Client: The target is the chemotaxis protein CheW from Alphaproteobacteria: MEQAAPQEAAGDQREIVSFRVAGQDFCIDIRYVREIRGWSPTTVLPHAPDYVVGLMNLRGNVIPVIDLSLRLGLGRSEPSQRHVIVITNDGRGTVGLLVDSVSDIMSVPCDELKQPPDVATSHAPAFLEGVFTVDEKLIRVLDLAKAVPSNRAVEE

The starting binder is: SDEEELERLIEELYEEILRFVAEIFGGDDDGDGLEYFSEETLESIRTVFVMILEDIFRKRERQ

Backbone model:
């Protein structure tokens, strides 16, 4: 007798984009990714927190760019031509995430999501949704809603 | 009251950010620049404003 996973586990896949930040592997759901482009200079915004690199013009729209390494407590990035901006929108506005590089796009079964190990997430436990293990590599699922604050409460 | 004063200061800061963005990115329109911004840009500005406020209040809690 086997306690095999239910049949619907084979039909429930997450498509993710994986990327590297400060030597660690992260991912987000591909449905939040609008575009992936090389780093370009930004305009520094007064009063912004350190993790806001600045603002950029993306085809006539102004968007903020976040130093994801600094946001996660992993140290300030030194942006260069090798860095990548992942343009995201999860329904709460468009934000660019500055990352070291983009790795892969892959499908992962939804039931493979595990809680993060306590040790592996000591720097940014509040910003992770969970982890996947793929080919013995740990990939940290970024909770975009927590990493990028929402403006839904500001106008009230 | 203190609550009304805080709300006024927050609104003034938001307007300062809007003017800054309009000045840098707004081009040569005749208005204040707000009519030039797409809804997507305005949403992004509000998002960064929340980040600014969150940072300000975090620093005040630490005294």
């Amino acid at each position: 007798m086997e306690q095999a996973a239910p049949q619907e586990a084979a039909g429930d896949q997450r498509e993710i984009v994986s990327f590297r930040v400060a030597g660690q592997d992260f991912c987000i759901d591909i449905r939040y990714v609008r575009e992936i482009r090389g780093w370009s200079p930004t305009t520094v915004l007064p009063h912004a927190p350190d993790y806001v690199v600045g603002l950029m013009n993306l085809r006539g729209n102004v968007i903020p760019v976040i130093d994801l390494s600094l946001r996660l407590g992993l140290g300030r990035s030194e942006p260069s031509q090798r860095h990548v901006i992942v343009i995201t929108n999860d329904g709460r506005g468009t934000v660019g995430l500055l990352v070291d590089s983009v790795s892969d796009i892959m499908s992962v079964p939804c039931d493979e999501l595990k809680q993060p190990p306590d040790v592996a997430t000591s720097h940014a436990p509040a910003f992770l949704e969970g982890v996947f293990t793929v080919d013995e590599k740990l990939i940290r699922v970024l909770d975009l809603a927590k990493a990028v604050p929402s403006n839904r409460a500001v106008e009230e | 009251s203190d609550e009304e004063e805080l709300e006024r200061l927050i609104e003034e800061l938001y307007e300062e950010i809007l003017r800054f963005v309009a000045e840098i990115f707004g081009g040569d329109d005749d208005g204040d620049g707000l009519e030039y911004f797409s809804e997507e840009t305005l949403e992004s500005i509000r998002t960064v404003f929340v980040m600014i406020l969150e940072d300000i209040f975090r620093k005040r809690e630490r005294q």

Consultant: Every structure and binding outcome here is computed rather than measured.

Client: Take F25Y+S38Q+E40K. Binder F25 rests on target T43, L55, N57 and V62, while S38 and E40 hydrogen-bond to target N61, and E40 also to T94. If built, would this candidate beat the starting design?

Consultant: Probably not; it is predicted to fall far short. Y25 adds hydrogen bonds to target T43 and the L55 backbone, but Q38 and K40 lose those of their predecessors, which may cost more.

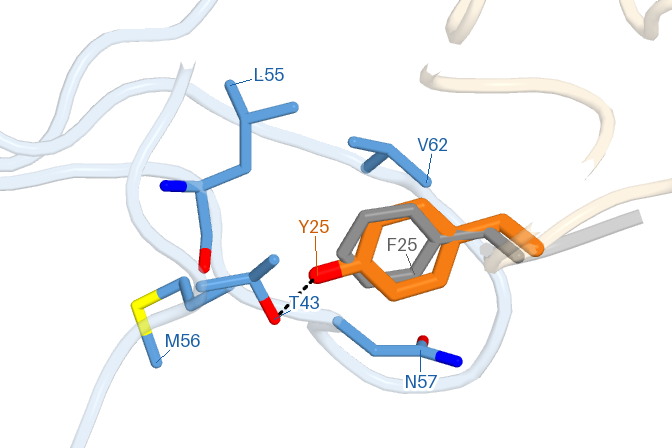
F25Y beside target T43, L55, N57 and V62, with the old side chain gray, the new one orange and target residues blue. Each close-up shows one of several predicted models, with close polar atoms joined by dashes; a bond that most other predictions lack is treated as absent in the text.

Client: In R46S+E54W, R46 lies against target N151, and E54 grazes target Y51, R71 and P149. Is this tighter or looser than the best design so far?

Consultant: Looser, by prediction. W54 settles on target P149, but S46 makes no lasting contact and binder I17 leaves target L45. The added ring apparently cannot compensate.

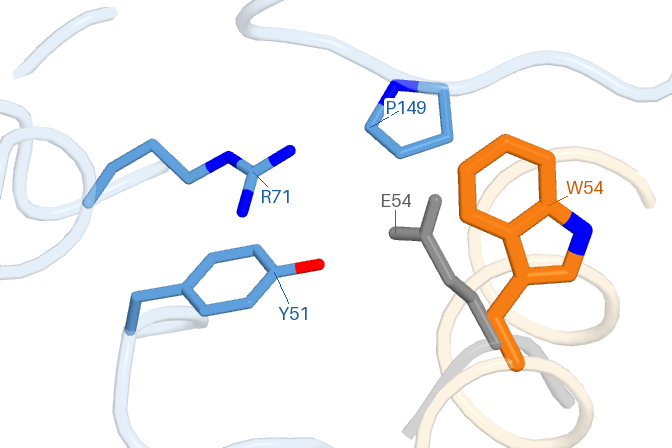
E54W with target Y51, R71 and P149.

Client: Does F25I+S38R undermine binding? It alters the ring over target L55 and V62, and the serine bonded to target N61.

Consultant: Yes, severely, in the prediction. I25 keeps only target V62, although binder I24 moves onto L55, N57 and V62. R38 merely brushes N61, and binder E40 loses its bond to target T94. Disturbing this polar cluster may be the cost.

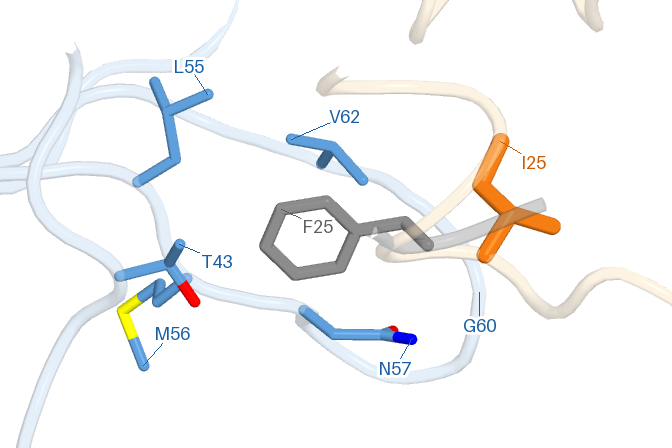
F25I near target T43, L55, N57 and V62.

Client: In I24L+E40L+V50I, I24 skims target T43, E40 bonds to target N61 and T94, and V50 covers target P149, S150 and N151. True or false: the candidate binds less well.

Consultant: True, as modelled. L24 still only skims, and I50 retains just P149. L40 lies against target N61 and I63, but its hydrocarbon side chain cannot replace glutamate's hydrogen bonds, one plausible reason.

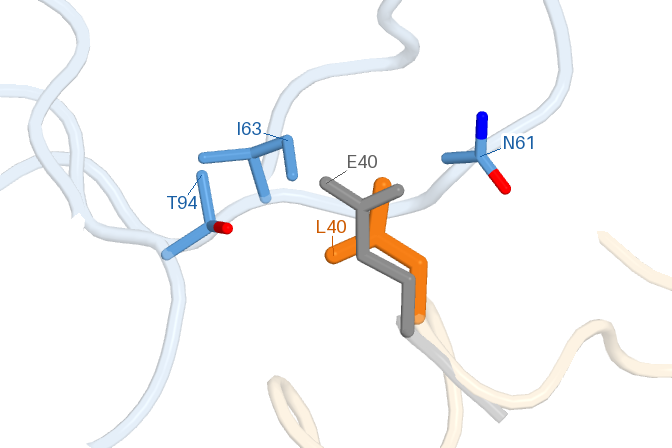
E40L with target N61, I63 and T94.

Client: I'm considering ordering E16D+S38Y. E16 hydrogen-bonds to target H47, and S38 to target N61. Better or worse?

Consultant: Much worse, the prediction says. Neither new residue holds a contact, and binder E40 again loses its bond to target T94. Aspartate may be too short and tyrosine too bulky.

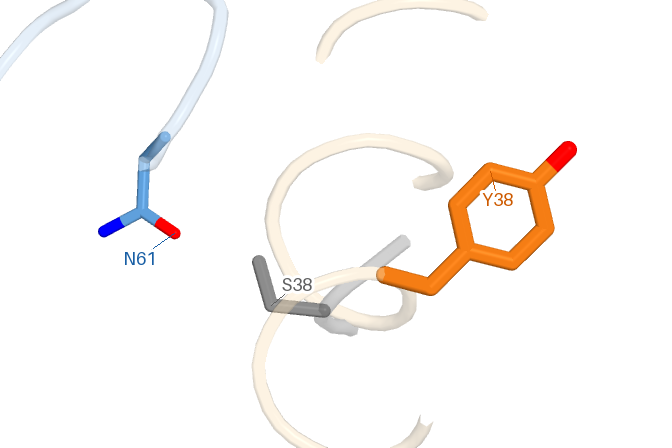
S38Y near target N61.

Client: Can Y14R+I52V out-bind the best design so far? Y14 has no stable target contact, and I52 sits against target H47 and A48.

Consultant: No, it is expected to fall far short. No reliable binding arrangement emerges, so contacts cannot explain the result.

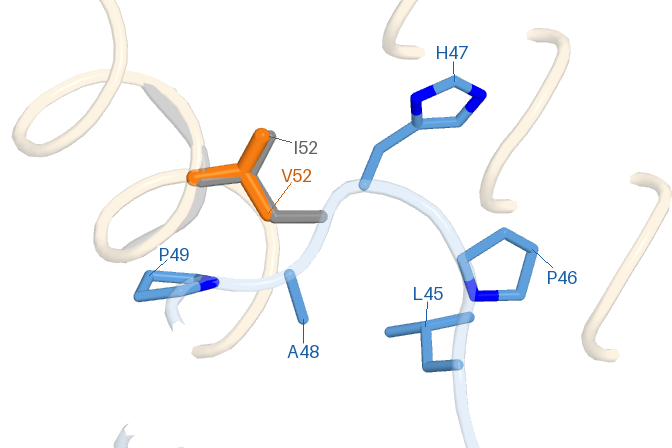
I52V beside target H47, A48 and P49.

Client: Would S44G+T47I+M51L come out ahead if built? S44 bonds to the target backbone at V62 and T94, T47 to that at R92, and M51 nestles among target P49, Y51, I66 and P149.

Consultant: Probably not; they are predicted to be even. G44 loses the bonds and L51 keeps only Y51 and P149, while I47 meets target P64, G93 and V95. That nonpolar packing may offset the losses.

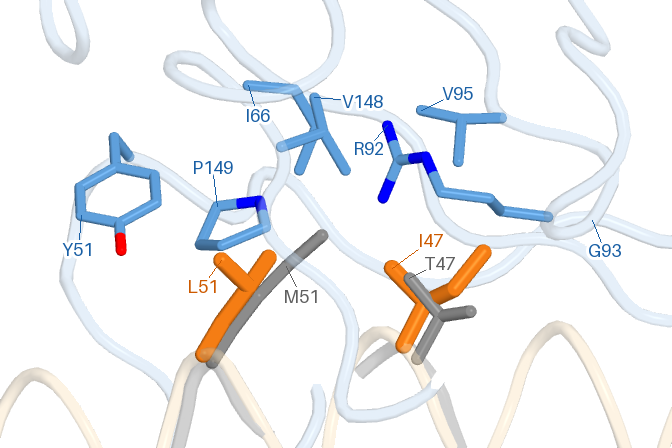
M51L and T47I among target Y51, I66, R92, V95 and P149.

Client: In F20T+V48A, F20 covers target T43, L45 and P46, and V48 touches target L45 and P64. Tighter or looser?

Consultant: Far looser, as computed, with no trustworthy placement on the target. Shrinking both may strip too much nonpolar surface, but neither substitution can be blamed alone.

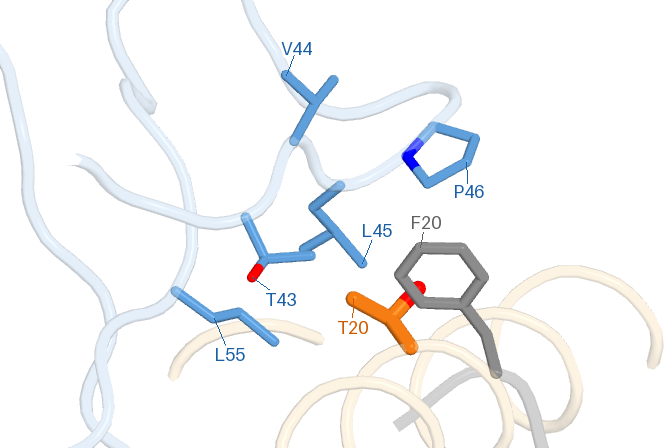
F20T with target T43, L45, P46 and L55.

Client: Does L42R+T47I undermine anything? L42 has no lasting target contact, and T47 bonds to the backbone of target R92.

Consultant: No, predicted binding keeps pace. R42 stays off the target, and I47 meets target G93, V95 and V148, while binder S44 loses its bond to target V62. Packing again seems to stand in for hydrogen bonding.

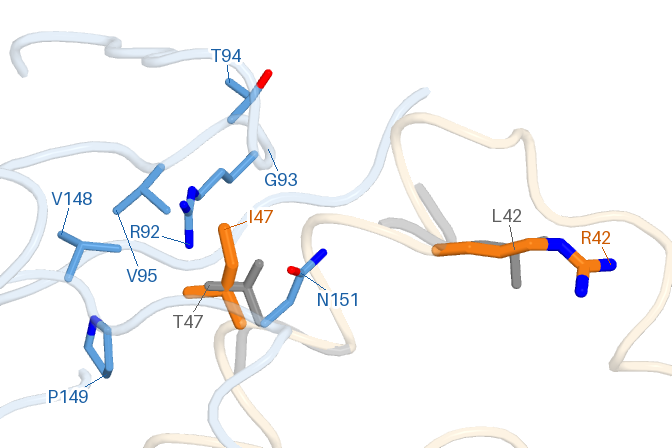
T47I and L42R, with target R92, G93, V95 and V148.

Client: E16 bonds to target H47, and D55 leans on target P49. True or false: E16Q+D55Y weakens binding.

Consultant: True, and the predicted drop is large. Both substitutions remove a negative charge, but without a dependable modelled complex the cause stays open.

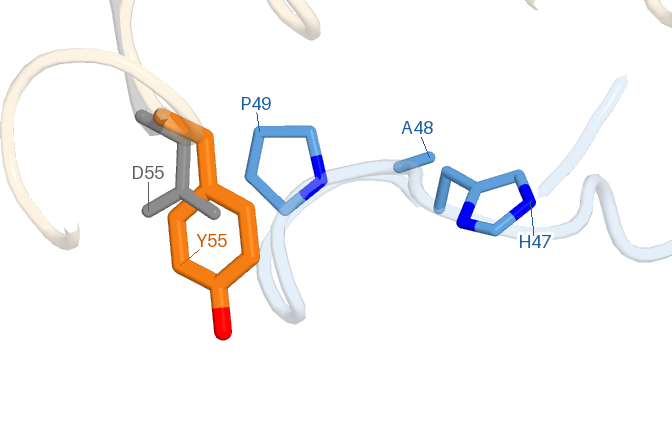
D55Y beside target H47, A48 and P49.

Client: Should I order F20V+I52V? F20 covers target T43, L45 and P46, and I52 meets target H47 and A48. Does binding rise or fall?

Consultant: It is expected to fall sharply. V20 reaches target T43, L45 and L55, and V52 only grazes its neighbours. Binder F25 gives up target T43, L55 and N57, perhaps because its ring fits poorly in the shifted interface.

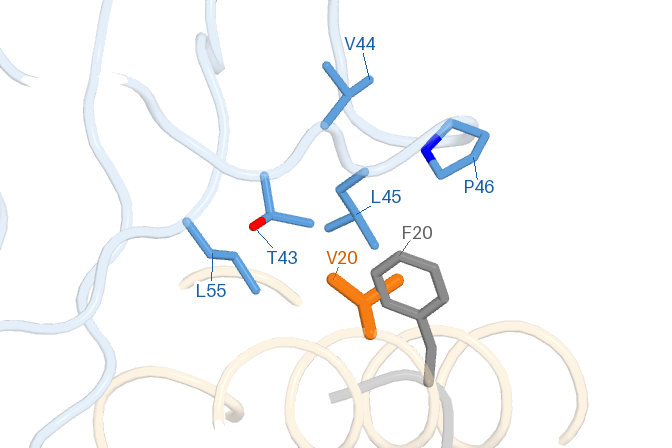
F20V near target T43, L45, P46 and L55.

Client: Can F20T+F25L out-bind the best design so far? Those rings span target T43, L45, P46, L55, N57 and V62.

Consultant: Yes, it is predicted to, and it becomes the best design so far. T20 sits on target L45 and L55, L25 on G60 and V62, and binder I24 moves onto L55, N57 and V62. Smaller side chains may let this helix settle closer. F20T fares badly alongside V48A, so its context appears to matter.

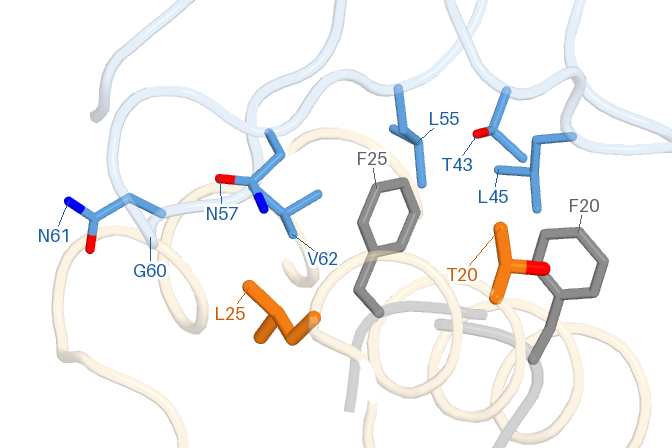
F25L and F20T with target L45, L55, N57, G60 and V62.

Client: On that new base, I52 touches target A48, and D55 target P49. Would I52Y+D55V do better?

Consultant: Probably not; it falls short in the prediction. Y52 spreads over target L45, H47, A48 and P49 and bonds to the P46 backbone, while V55 keeps P49. Binder E16 loses its bond to target H47, but the contacts give no clear explanation.

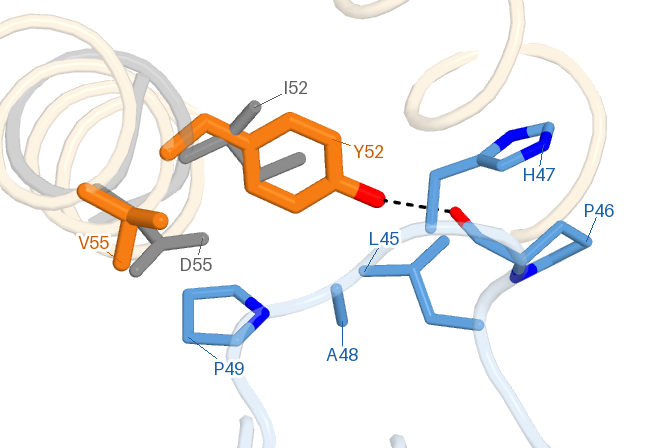
I52Y and D55V along target L45, P46, H47, A48 and P49.

Client: In L13A+E43A+I52V, L13 touches target H47, E43 touches target G93 and forms a salt bridge with R152, and I52 meets target A48. Tighter or looser?

Consultant: Tighter, by prediction, so all three substitutions carry forward. A13 keeps H47 and binder E12 joins it, while A43 and V52 make only glancing contact. The salt bridge and binder E16's bond to H47 disappear, so neither looks essential. Reduced crowding might help, but I52V also appears in poor candidates, and no substitution earns sole credit.

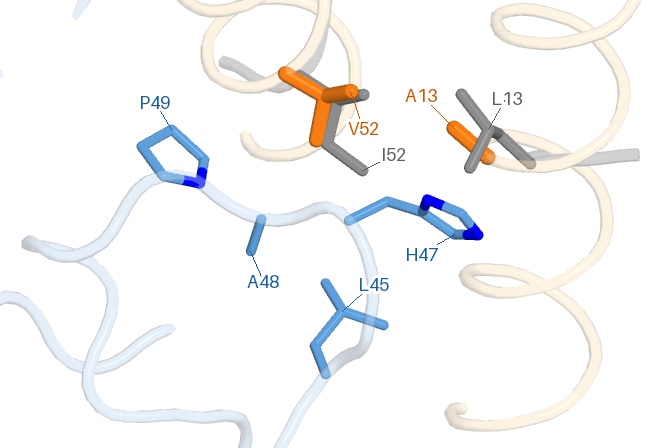
I52V and L13A around target L45, H47, A48 and P49.

Client: Does T47I+V50A undermine that design? T47 now just brushes target R92, V95, V148 and P149, and V50 rests on target P149 and S150.

Consultant: No, it keeps pace in the model, and is not adopted. I47 meets target G93 and V95, and A50 touches P149, S150 and N151. Both positions seem tolerant.

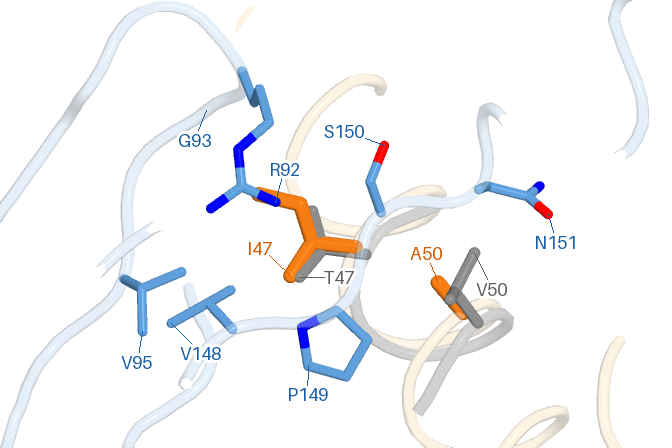
T47I and V50A with target G93, V95, P149, S150 and N151.

Client: E12 touches target H47, and M51 sits among target P49, Y51, I66, V148 and P149. True or false: E12K+M51F binds less well.

Consultant: True, according to the prediction. K12 keeps H47 and F51 adds target V52, but binder E54 comes off target P149. The rigid ring may suit this hollow less than flexible methionine, or the charge reversal may hurt.

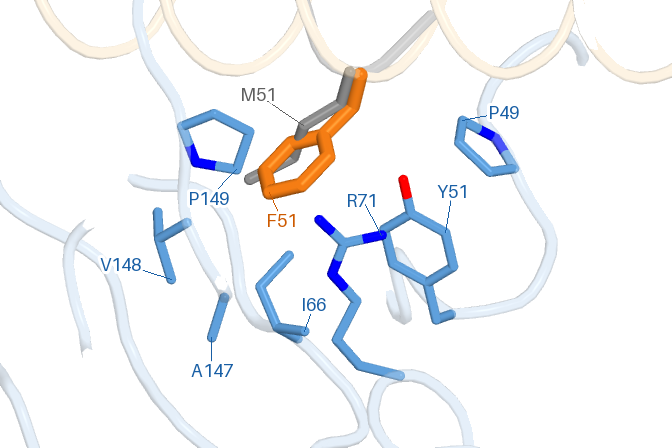
M51F among target P49, Y51, I66, V148 and P149.

Client: What about ordering I17V+L25V+S38G? I17 contacts target L45, L25 contacts target V62, and S38 bonds to target N61. Better or worse?

Consultant: Far worse, as predicted. V17 keeps L45, but V25 hardly reaches V62, G38 loses contact, and binder E40 no longer bonds to N61. Both packing and the polar cluster probably suffer.

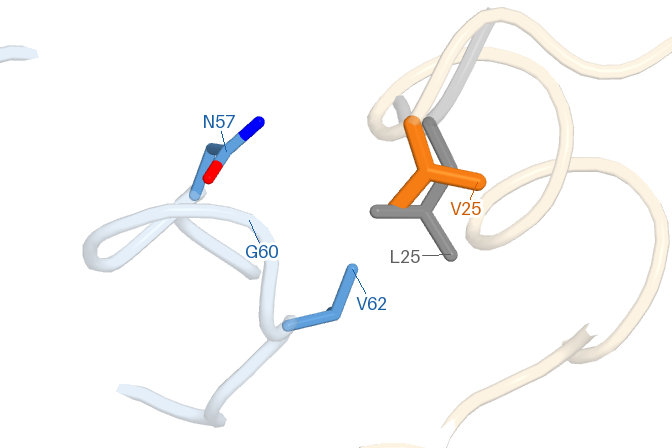
L25V near target N57, G60 and V62.

Client: Which design is best overall?

Consultant: The one carrying L13A+F20T+F25L+E43A+I52V, predicted to bind far better than the start, with a confidently modelled interface: SDEEELERLIEEAYEEILRTVAEILGGDDDGDGLEYFSEETLASIRTVFVMVLEDIFRKRERQ

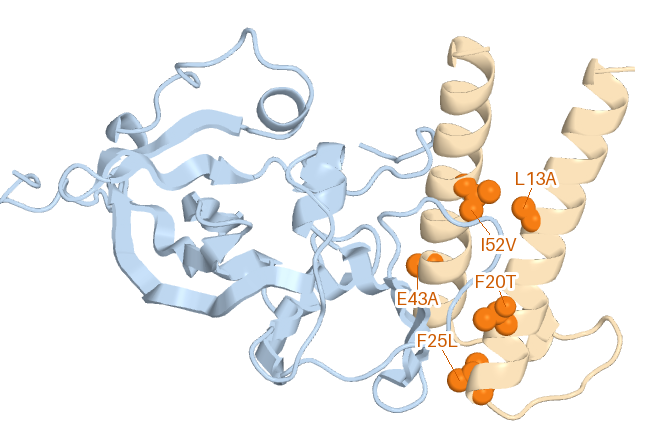
The final complex, with the target pale blue, the binder pale orange and side chains that differ from the start as orange spheres.

Client: What does this target want from a binder?

Consultant: The predictions favor moderately sized, mostly nonpolar side chains over target L45, L55 and V62, supplied by binder I17, T20, V21, I24 and L25. Threonine at 20 and leucine at 25 succeed as a pair. Binder V48 covers target P64, and M51 fills the hollow around target Y51, I66 and P149. Nearby, binder E54 forms a salt bridge with target R71, and D55 rests on target P49.

They also favor keeping the hydrogen bonds from binder S38 and E40 to target N61, and from binder T41 to the backbone of target V62. Every candidate altering S38 or E40 is predicted to bind worse, though always with other substitutions present. Binder positions 13, 43 and 52 can be small together, and 47 accepts threonine or isoleucine.

The predictions discourage adding aromatic bulk at binder positions 51, 52, 54 and 55, replacing E16, or shrinking 20 and 48 together, though none of these substitutions is tested alone.